Side-chain replacements in a minibinder against a DUF4864 protein

The target is a DUF4864 domain-containing protein from Methylobacteriaceae.

Target sequence: MRAWSVLLLVLGLAGPAAADEAGRAAARAVIAKQAQALGRDDAQTAYEQAAPGIRELFPNADLFIGMVRNQYRPVYRHRSFVFGEARDTDAAGVVQSVAIQDEYGVDWTAEYSLARDADGQWRITGCRLTRAPGTRA

Starting binder sequence: MDDDVRGYDEDELRRYAEHWREMVRQGRGQEAIEEAERRIAAGDNSPALKAYLAVAKYKLAEE

All structures and all gains or losses in binding described here come from computation, and none has been checked by experiment.

The first variant carries L13I, in the binder's first helix, where Leu13 only grazes target Leu57 and Phe58. The replacement is predicted to destabilize the complex, and the starting sequence remains the working design. No reliable bound structure emerges. Isoleucine is as hydrophobic as leucine but branches closer to the backbone, which may suit this helical site less well.

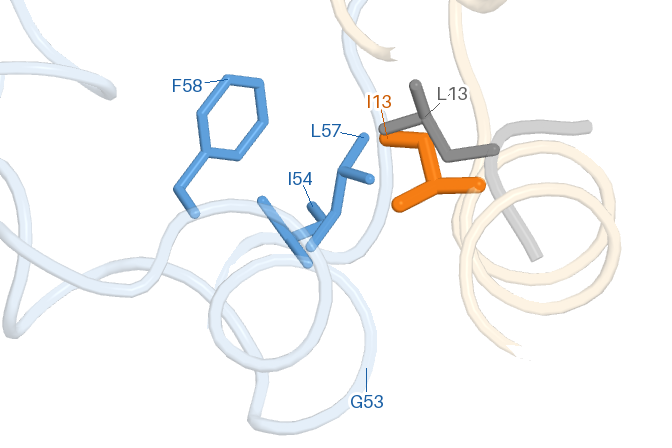
L13I is shown with target Gly53, Ile54, Leu57 and Phe58, with the old side chain in gray, the new one in orange and target residues in blue. Dashes in these pictures mark polar contacts in a single prediction; the text follows the consensus of the predictions, so the two can differ.

E10K reverses the charge of binder Glu10, which rests against target Gly53 and shares a backbone hydrogen bond with target Thr125. A large destabilization of the complex is predicted. The binder cannot be placed with confidence, so the contacts of lysine are unknown. Since either residue could form the backbone bond, the side chain's charge or shape probably matters.

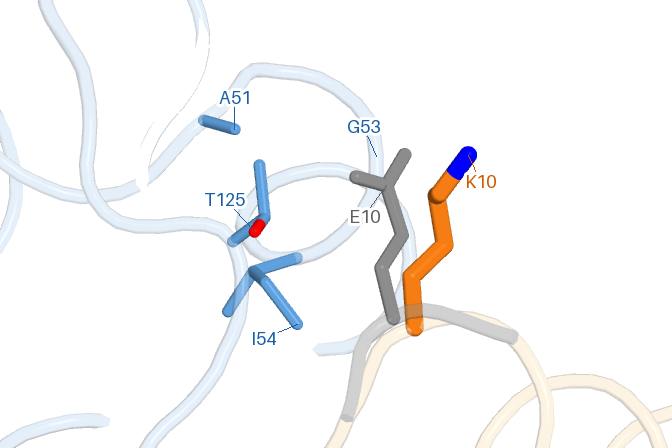
E10K is shown beside target Ala51, Gly53, Ile54 and Thr125.

E10N+V55I changes the same glutamate together with Val55, in the binder's third helix, which lies against target Leu57, Phe58 and Pro59. The pair is predicted to destabilize the complex, and its binding geometry is uncertain. Asparagine shortens and neutralizes one side chain while isoleucine enlarges the other, and either could be responsible.

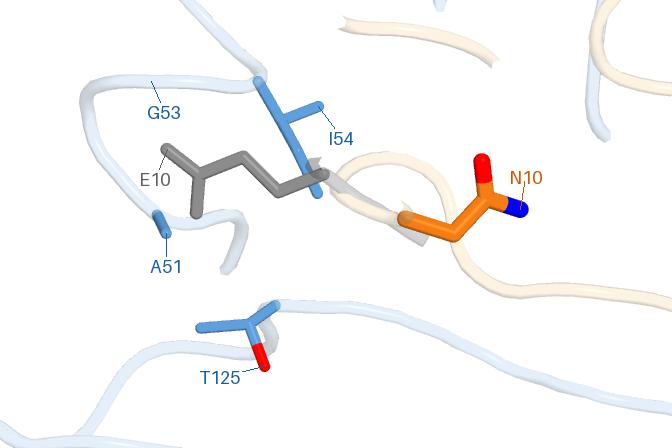
E10N is superimposed on the earlier design's pose, near target Ala51, Gly53, Ile54 and Thr125.

D4H alters a binder loop residue, Asp4, whose backbone hydrogen-bonds to that of target Arg131. The prediction is a less stable complex. There is no dependable model of the histidine's contacts, but removing a negative charge near an arginine may cost some electrostatic attraction.

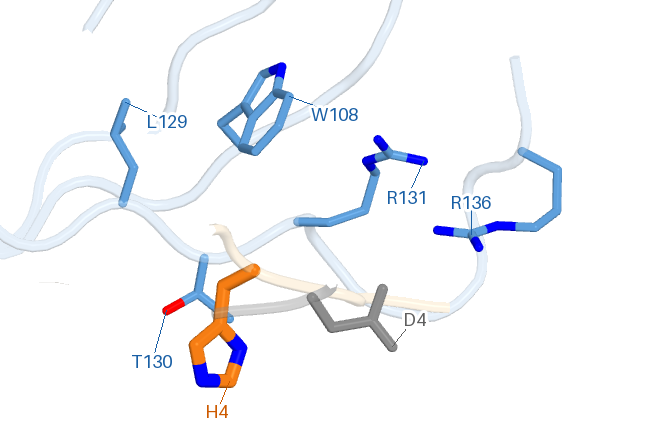
D4H is overlaid on the earlier design's pose, with target Trp108, Leu129, Thr130, Arg131 and Arg136.

G7D adds a side chain to the binder's strand, where Gly7 makes only glancing contact with target Tyr72, Cys127 and Arg128. This replacement is predicted to stabilize the complex and enters the working design. Asp7 lies against target Arg128 and forms a salt bridge with it, while its backbone hydrogen-bonds to target Tyr72. Elsewhere, binder Arg6 gains packing and a backbone hydrogen bond with that tyrosine, and binder Arg21 gains a salt bridge to target Glu56. Exchanging a flexible glycine for a residue that reaches Arg128 plausibly steadies the strand against the target.

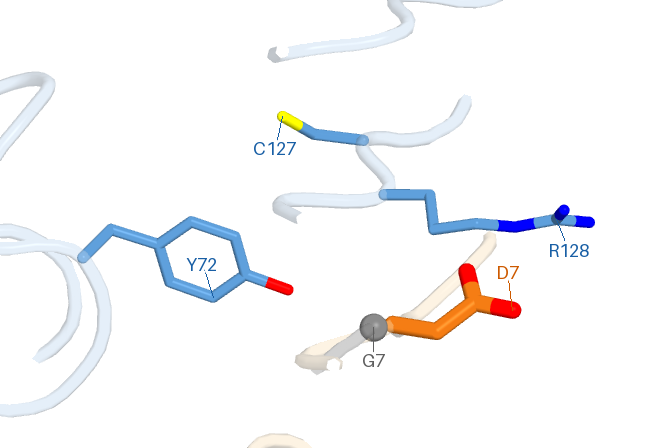
G7D is shown with target Tyr72, Cys127 and Arg128.

In the same binder strand, V5N replaces a valine that leans on target Arg128. The complex is predicted to be strongly destabilized, and no trustworthy bound arrangement is found. Asparagine favors strands less than valine does, and it may give up the packing against the arginine without offering a complementary charge in return.

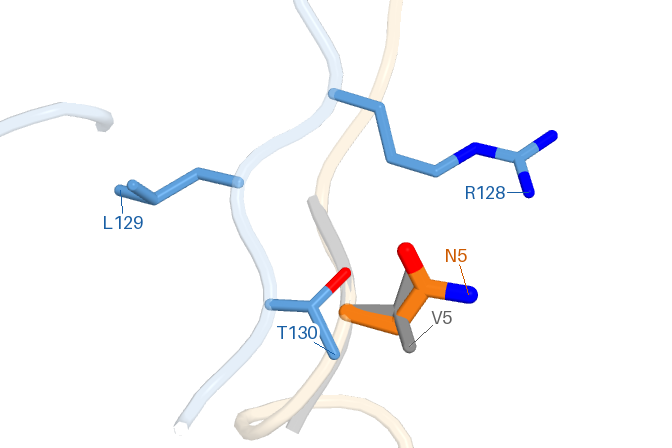
V5N is shown alongside target Arg128, Leu129 and Thr130.

E18Q neutralizes binder Glu18, a first-helix residue with no consistent target contact. Stabilization of the complex is predicted, so Gln18 joins Asp7 in the working design. The glutamine just brushes target Glu56. So faint a contact hardly explains the gain, although removing a negative charge near that glutamate could relieve repulsion.

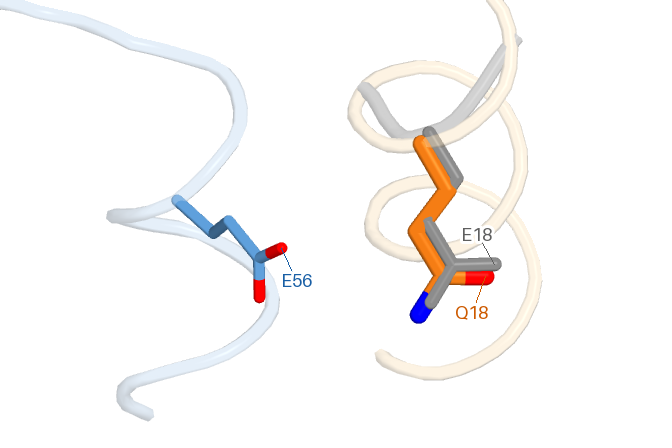
E18Q is shown near target Glu56.

R6E reverses the charge of binder Arg6, which contacts target Tyr72 and Trp108 and uses its backbone to hydrogen-bond to Tyr72 and to the backbone of target Leu129. The variant is predicted to destabilize the complex. Glu6 keeps only the bond to Leu129. Binder Tyr8 gains a backbone hydrogen bond to target Tyr72, but binder Tyr58 loses its hydrogen bond to target Asn60. A long, positively charged arginine probably suits the two aromatic rings better than a carboxylate does.

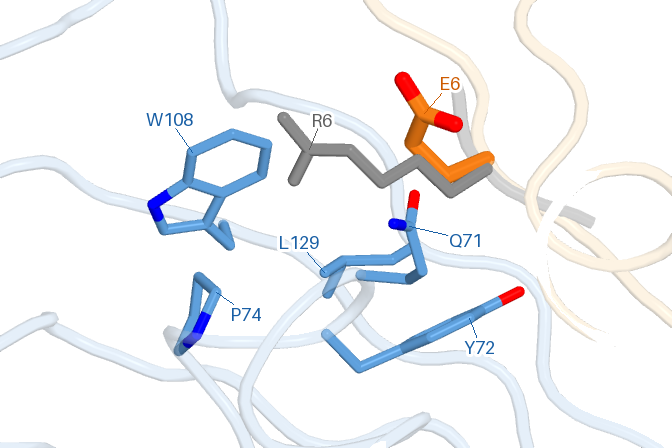
R6E is shown among target Gln71, Tyr72, Pro74, Trp108 and Leu129.

D7I+Y58Q alters the binder's strand and third helix. In the working design, Asp7 touches target Arg128 and makes a backbone hydrogen bond to target Tyr72, while Tyr58 covers target Pro59 and Leu63 and hydrogen-bonds to Asn60. Together the replacements are predicted to destabilize the complex. Ile7 preserves both of those aspartate contacts, whereas Gln58 retains only Leu63. Binder Arg6 adds packing against target Leu129, and binder Tyr8 adds a backbone bond to target Tyr72. The lost contacts point to position 58 as the likelier cause.

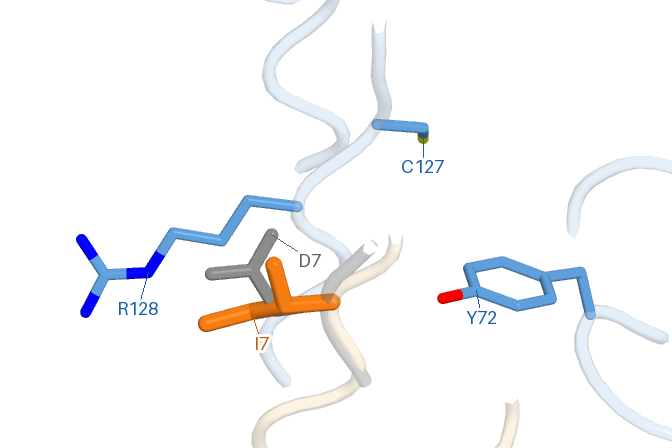
D7I is shown with target Tyr72, Cys127 and Arg128.

Y58Q alone removes the same binder tyrosine from target Pro59, Asn60 and Leu63, leaving Asp7 in place. It is predicted to destabilize the complex greatly. Gln58 again reaches only Leu63, and binder Val55 also loses contact with target Pro59. The broad ring and its hydroxyl seem to secure this part of the helix. Because the double variant fares less badly, isoleucine at position 7 appears tolerated and may even compensate in part, suggesting that the benefit there is not purely one of charge.

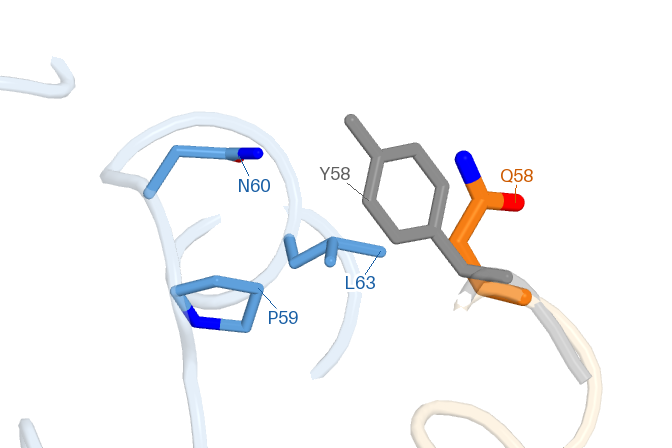
Y58Q is shown beside target Pro59, Asn60 and Leu63.

V55Y puts an aromatic ring where binder Val55 meets target Leu57, Phe58 and Pro59. The predicted result is a severely destabilized complex. The variant yields no credible placement on the target, perhaps because tyrosine is too bulky for a space that accommodates valine.

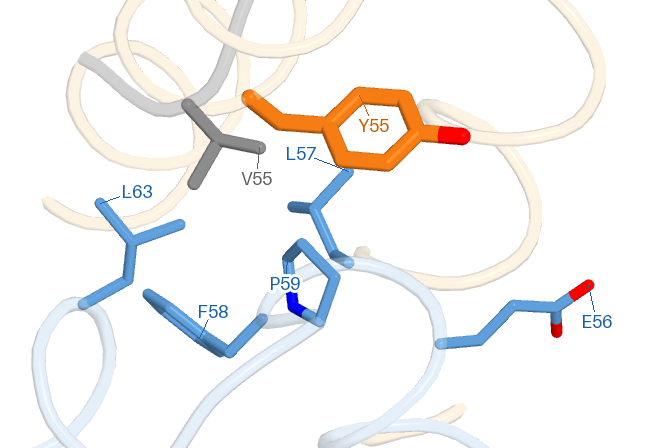
V55Y is shown with target Glu56, Leu57, Phe58, Pro59 and Leu63.

E10S shortens binder Glu10, which in the working design nestles among target Ala51, Gly53, Ile54 and Thr125, hydrogen-bonds to the Gly53 backbone and pairs its own backbone with that of Thr125. Serine is predicted to destabilize the complex substantially. It keeps the Thr125 bond and most of the packing but loses the Ala51 contact and the bond to Gly53, and binder Tyr58 loses its bond to target Asn60. Glutamate probably has the reach and charge to accept that hydrogen bond near the start of a target helix, which would also fit the lysine and asparagine variants.

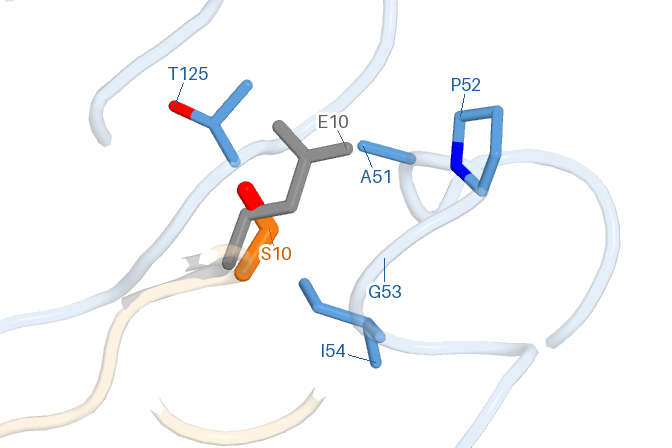
E10S is shown among target Ala51, Pro52, Gly53, Ile54 and Thr125.

Y16H changes binder Tyr16, a first-helix residue in marginal contact with target Leu57. The calculation predicts a sharp destabilization of the complex and leaves the bound structure unresolved. The tyrosine's slight contact does not account for so large an effect, though its ring might help support the binder's own fold.

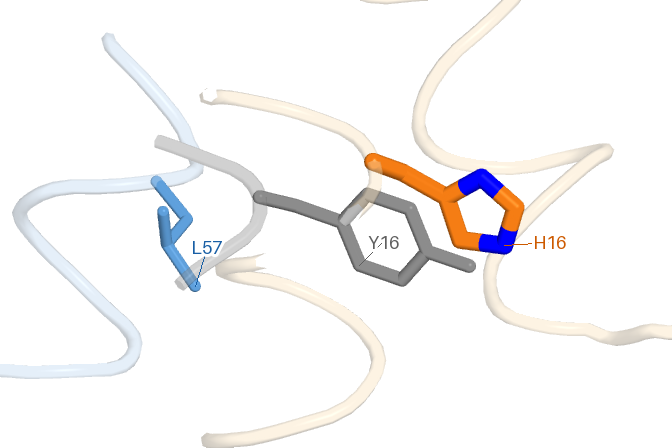
Y16H is shown next to target Leu57.

P47L+V55E makes two replacements in the binder's third helix, where Pro47 sits against target Gln71 and Tyr72, and Val55 against target Leu57, Phe58 and Pro59. This combination is predicted to destabilize the complex severely, and its contacts cannot be assigned. Pressing a carboxylate onto a hydrophobic patch is likely to be costly, but that effect cannot be separated from the effect of Leu47.

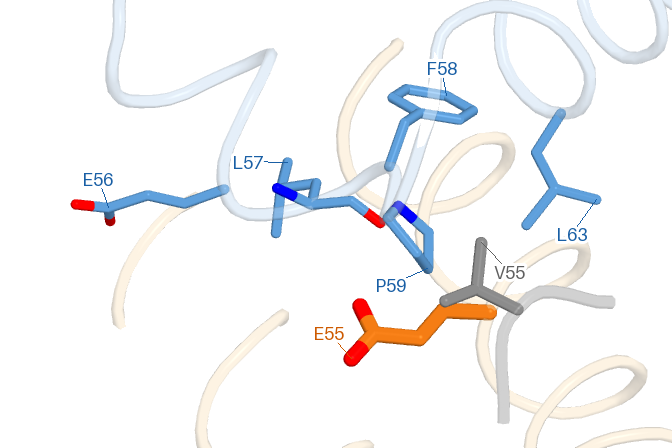
V55E is shown with target Glu56, Leu57, Phe58, Pro59 and Leu63.

D9E+V55M lengthens two binder side chains: Asp9, which skims target Thr125 and Gly126, and Val55, on the patch formed by target Leu57, Phe58 and Pro59. Strong destabilization of the complex is predicted, without a reliable bound model. Methionine may overfill the site, in line with the other larger residues tried at position 55, although Glu9 could also contribute.

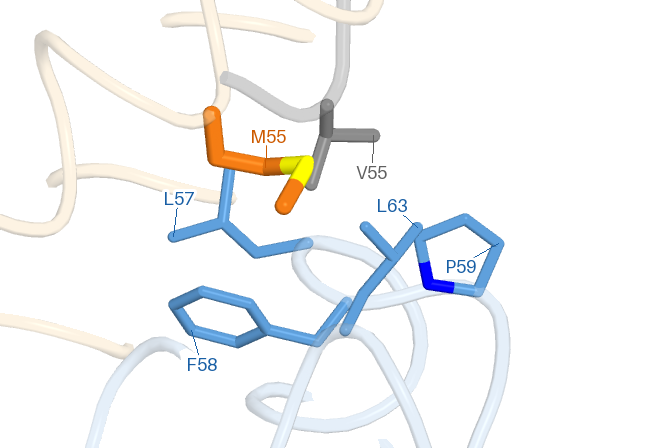
V55M is shown beside target Leu57, Phe58, Pro59 and Leu63.

P47V replaces the binder proline that touches target Gln71 and Tyr72. Valine is predicted to stabilize the complex, and it is carried forward with Asp7 and Gln18. Val47 keeps both contacts, extends its packing to target Met67 and forms a backbone hydrogen bond to Gln71. The gain may reflect both the added hydrophobic contact and a backbone that, unlike that of proline, has an amide hydrogen to donate.

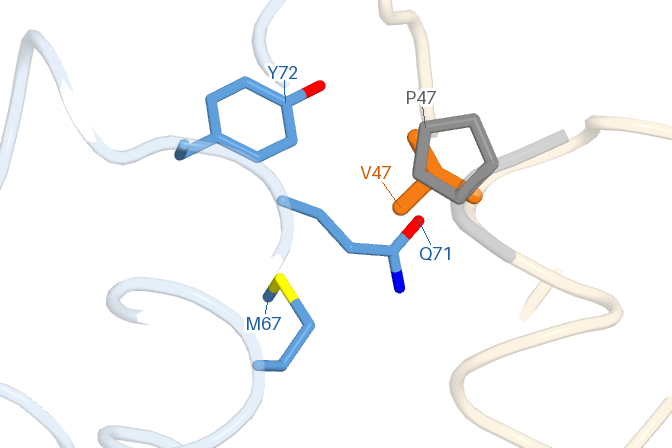
P47V is shown with target Met67, Gln71 and Tyr72.

V5E+V24S replaces binder Val5, which rests on target Arg128, and binder Val24, which has no persistent target contact. The complex is predicted to be stabilized, and both replacements pass into the working design. Glu5 forms a salt bridge with Arg128, while Ser24 still makes no lasting contact. Charge pairing is a plausible explanation and would fit the contrast with neutral asparagine at position 5, but neither replacement is tested alone.

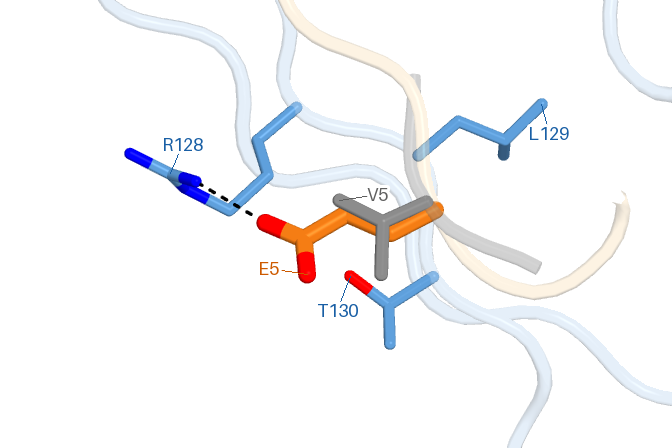
V5E is shown alongside target Arg128, Leu129 and Thr130.

V47P returns proline to the site where binder Val47 contacts target Met67, Gln71 and Tyr72 and hydrogen-bonds to Gln71 through its backbone. The reversal is predicted to destabilize the complex by a wide margin, and the binder no longer has a well-defined position. This supports the inference that valine's extra packing, its free backbone amide or both are valuable.

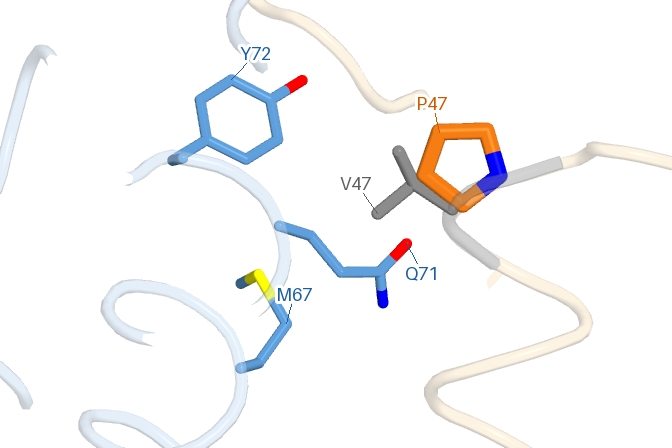
V47P is laid over the earlier design's pose, with target Met67, Gln71 and Tyr72.

K59R exchanges one basic residue for another at binder Lys59, which lies against target Pro59. Predicted stability of the complex is essentially unchanged, and the working design keeps lysine. Arg59 makes the same contact, suggesting that either long side chain can supply it.

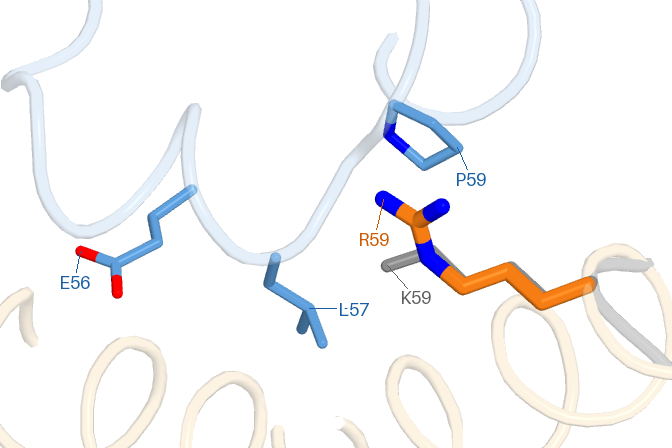
K59R is shown near target Glu56, Leu57 and Pro59.

The best design overall carries V5E+G7D+E18Q+V24S+P47V. It is predicted to form a far more stable complex than the starting binder, and its interface is modelled with confidence.

Final binder sequence: MDDDERDYDEDELRRYAQHWREMSRQGRGQEAIEEAERRIAAGDNSVALKAYLAVAKYKLAEE

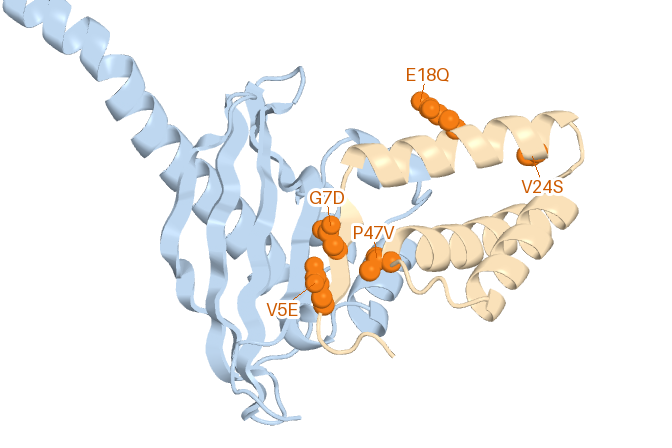
The whole final complex is shown with the target in pale blue, the binder in pale orange and side chains that differ from the start as orange spheres.

For this target, the predictions favor a binder that pairs backbone to backbone with target Arg131, Leu129, Cys127 and Thr125, here through binder positions 4, 6, 8 and 10, respectively. Acidic side chains suit the arginines along this strand, with binder Asp4 meeting target Arg131 and binder Glu5 and Asp7 meeting target Arg128, although nonpolar packing also appears workable at positions 5 and 7. Position 6 favors arginine over glutamate beside target Tyr72, and position 10 favors a glutamate that reaches the backbone of target Gly53. Binder Tyr8 lies against target Ile54 and Tyr72, but no alternative is tested.

On the binder's helices, the predictions favor closely fitting hydrophobic residues: leucine at 13 against target Ile54 and Leu57, valine at 47 against target Met67, Gln71 and Tyr72, valine at 55 against target Leu57, Phe58 and Pro59, and tyrosine at 58 across target Pro59, Asn60 and Leu63. Target Glu56 is met by binder Arg14 and Arg21, with neutral glutamine preferred to glutamate at 18, while position 59 accepts lysine or arginine. The modelled outcomes argue against histidine at 4 or 16, asparagine at 5, glycine at 7, a short or positive side chain at 10, proline at 47 and glutamine at 58. They also discourage residues larger than valine at 55, though only tyrosine is tested there on its own.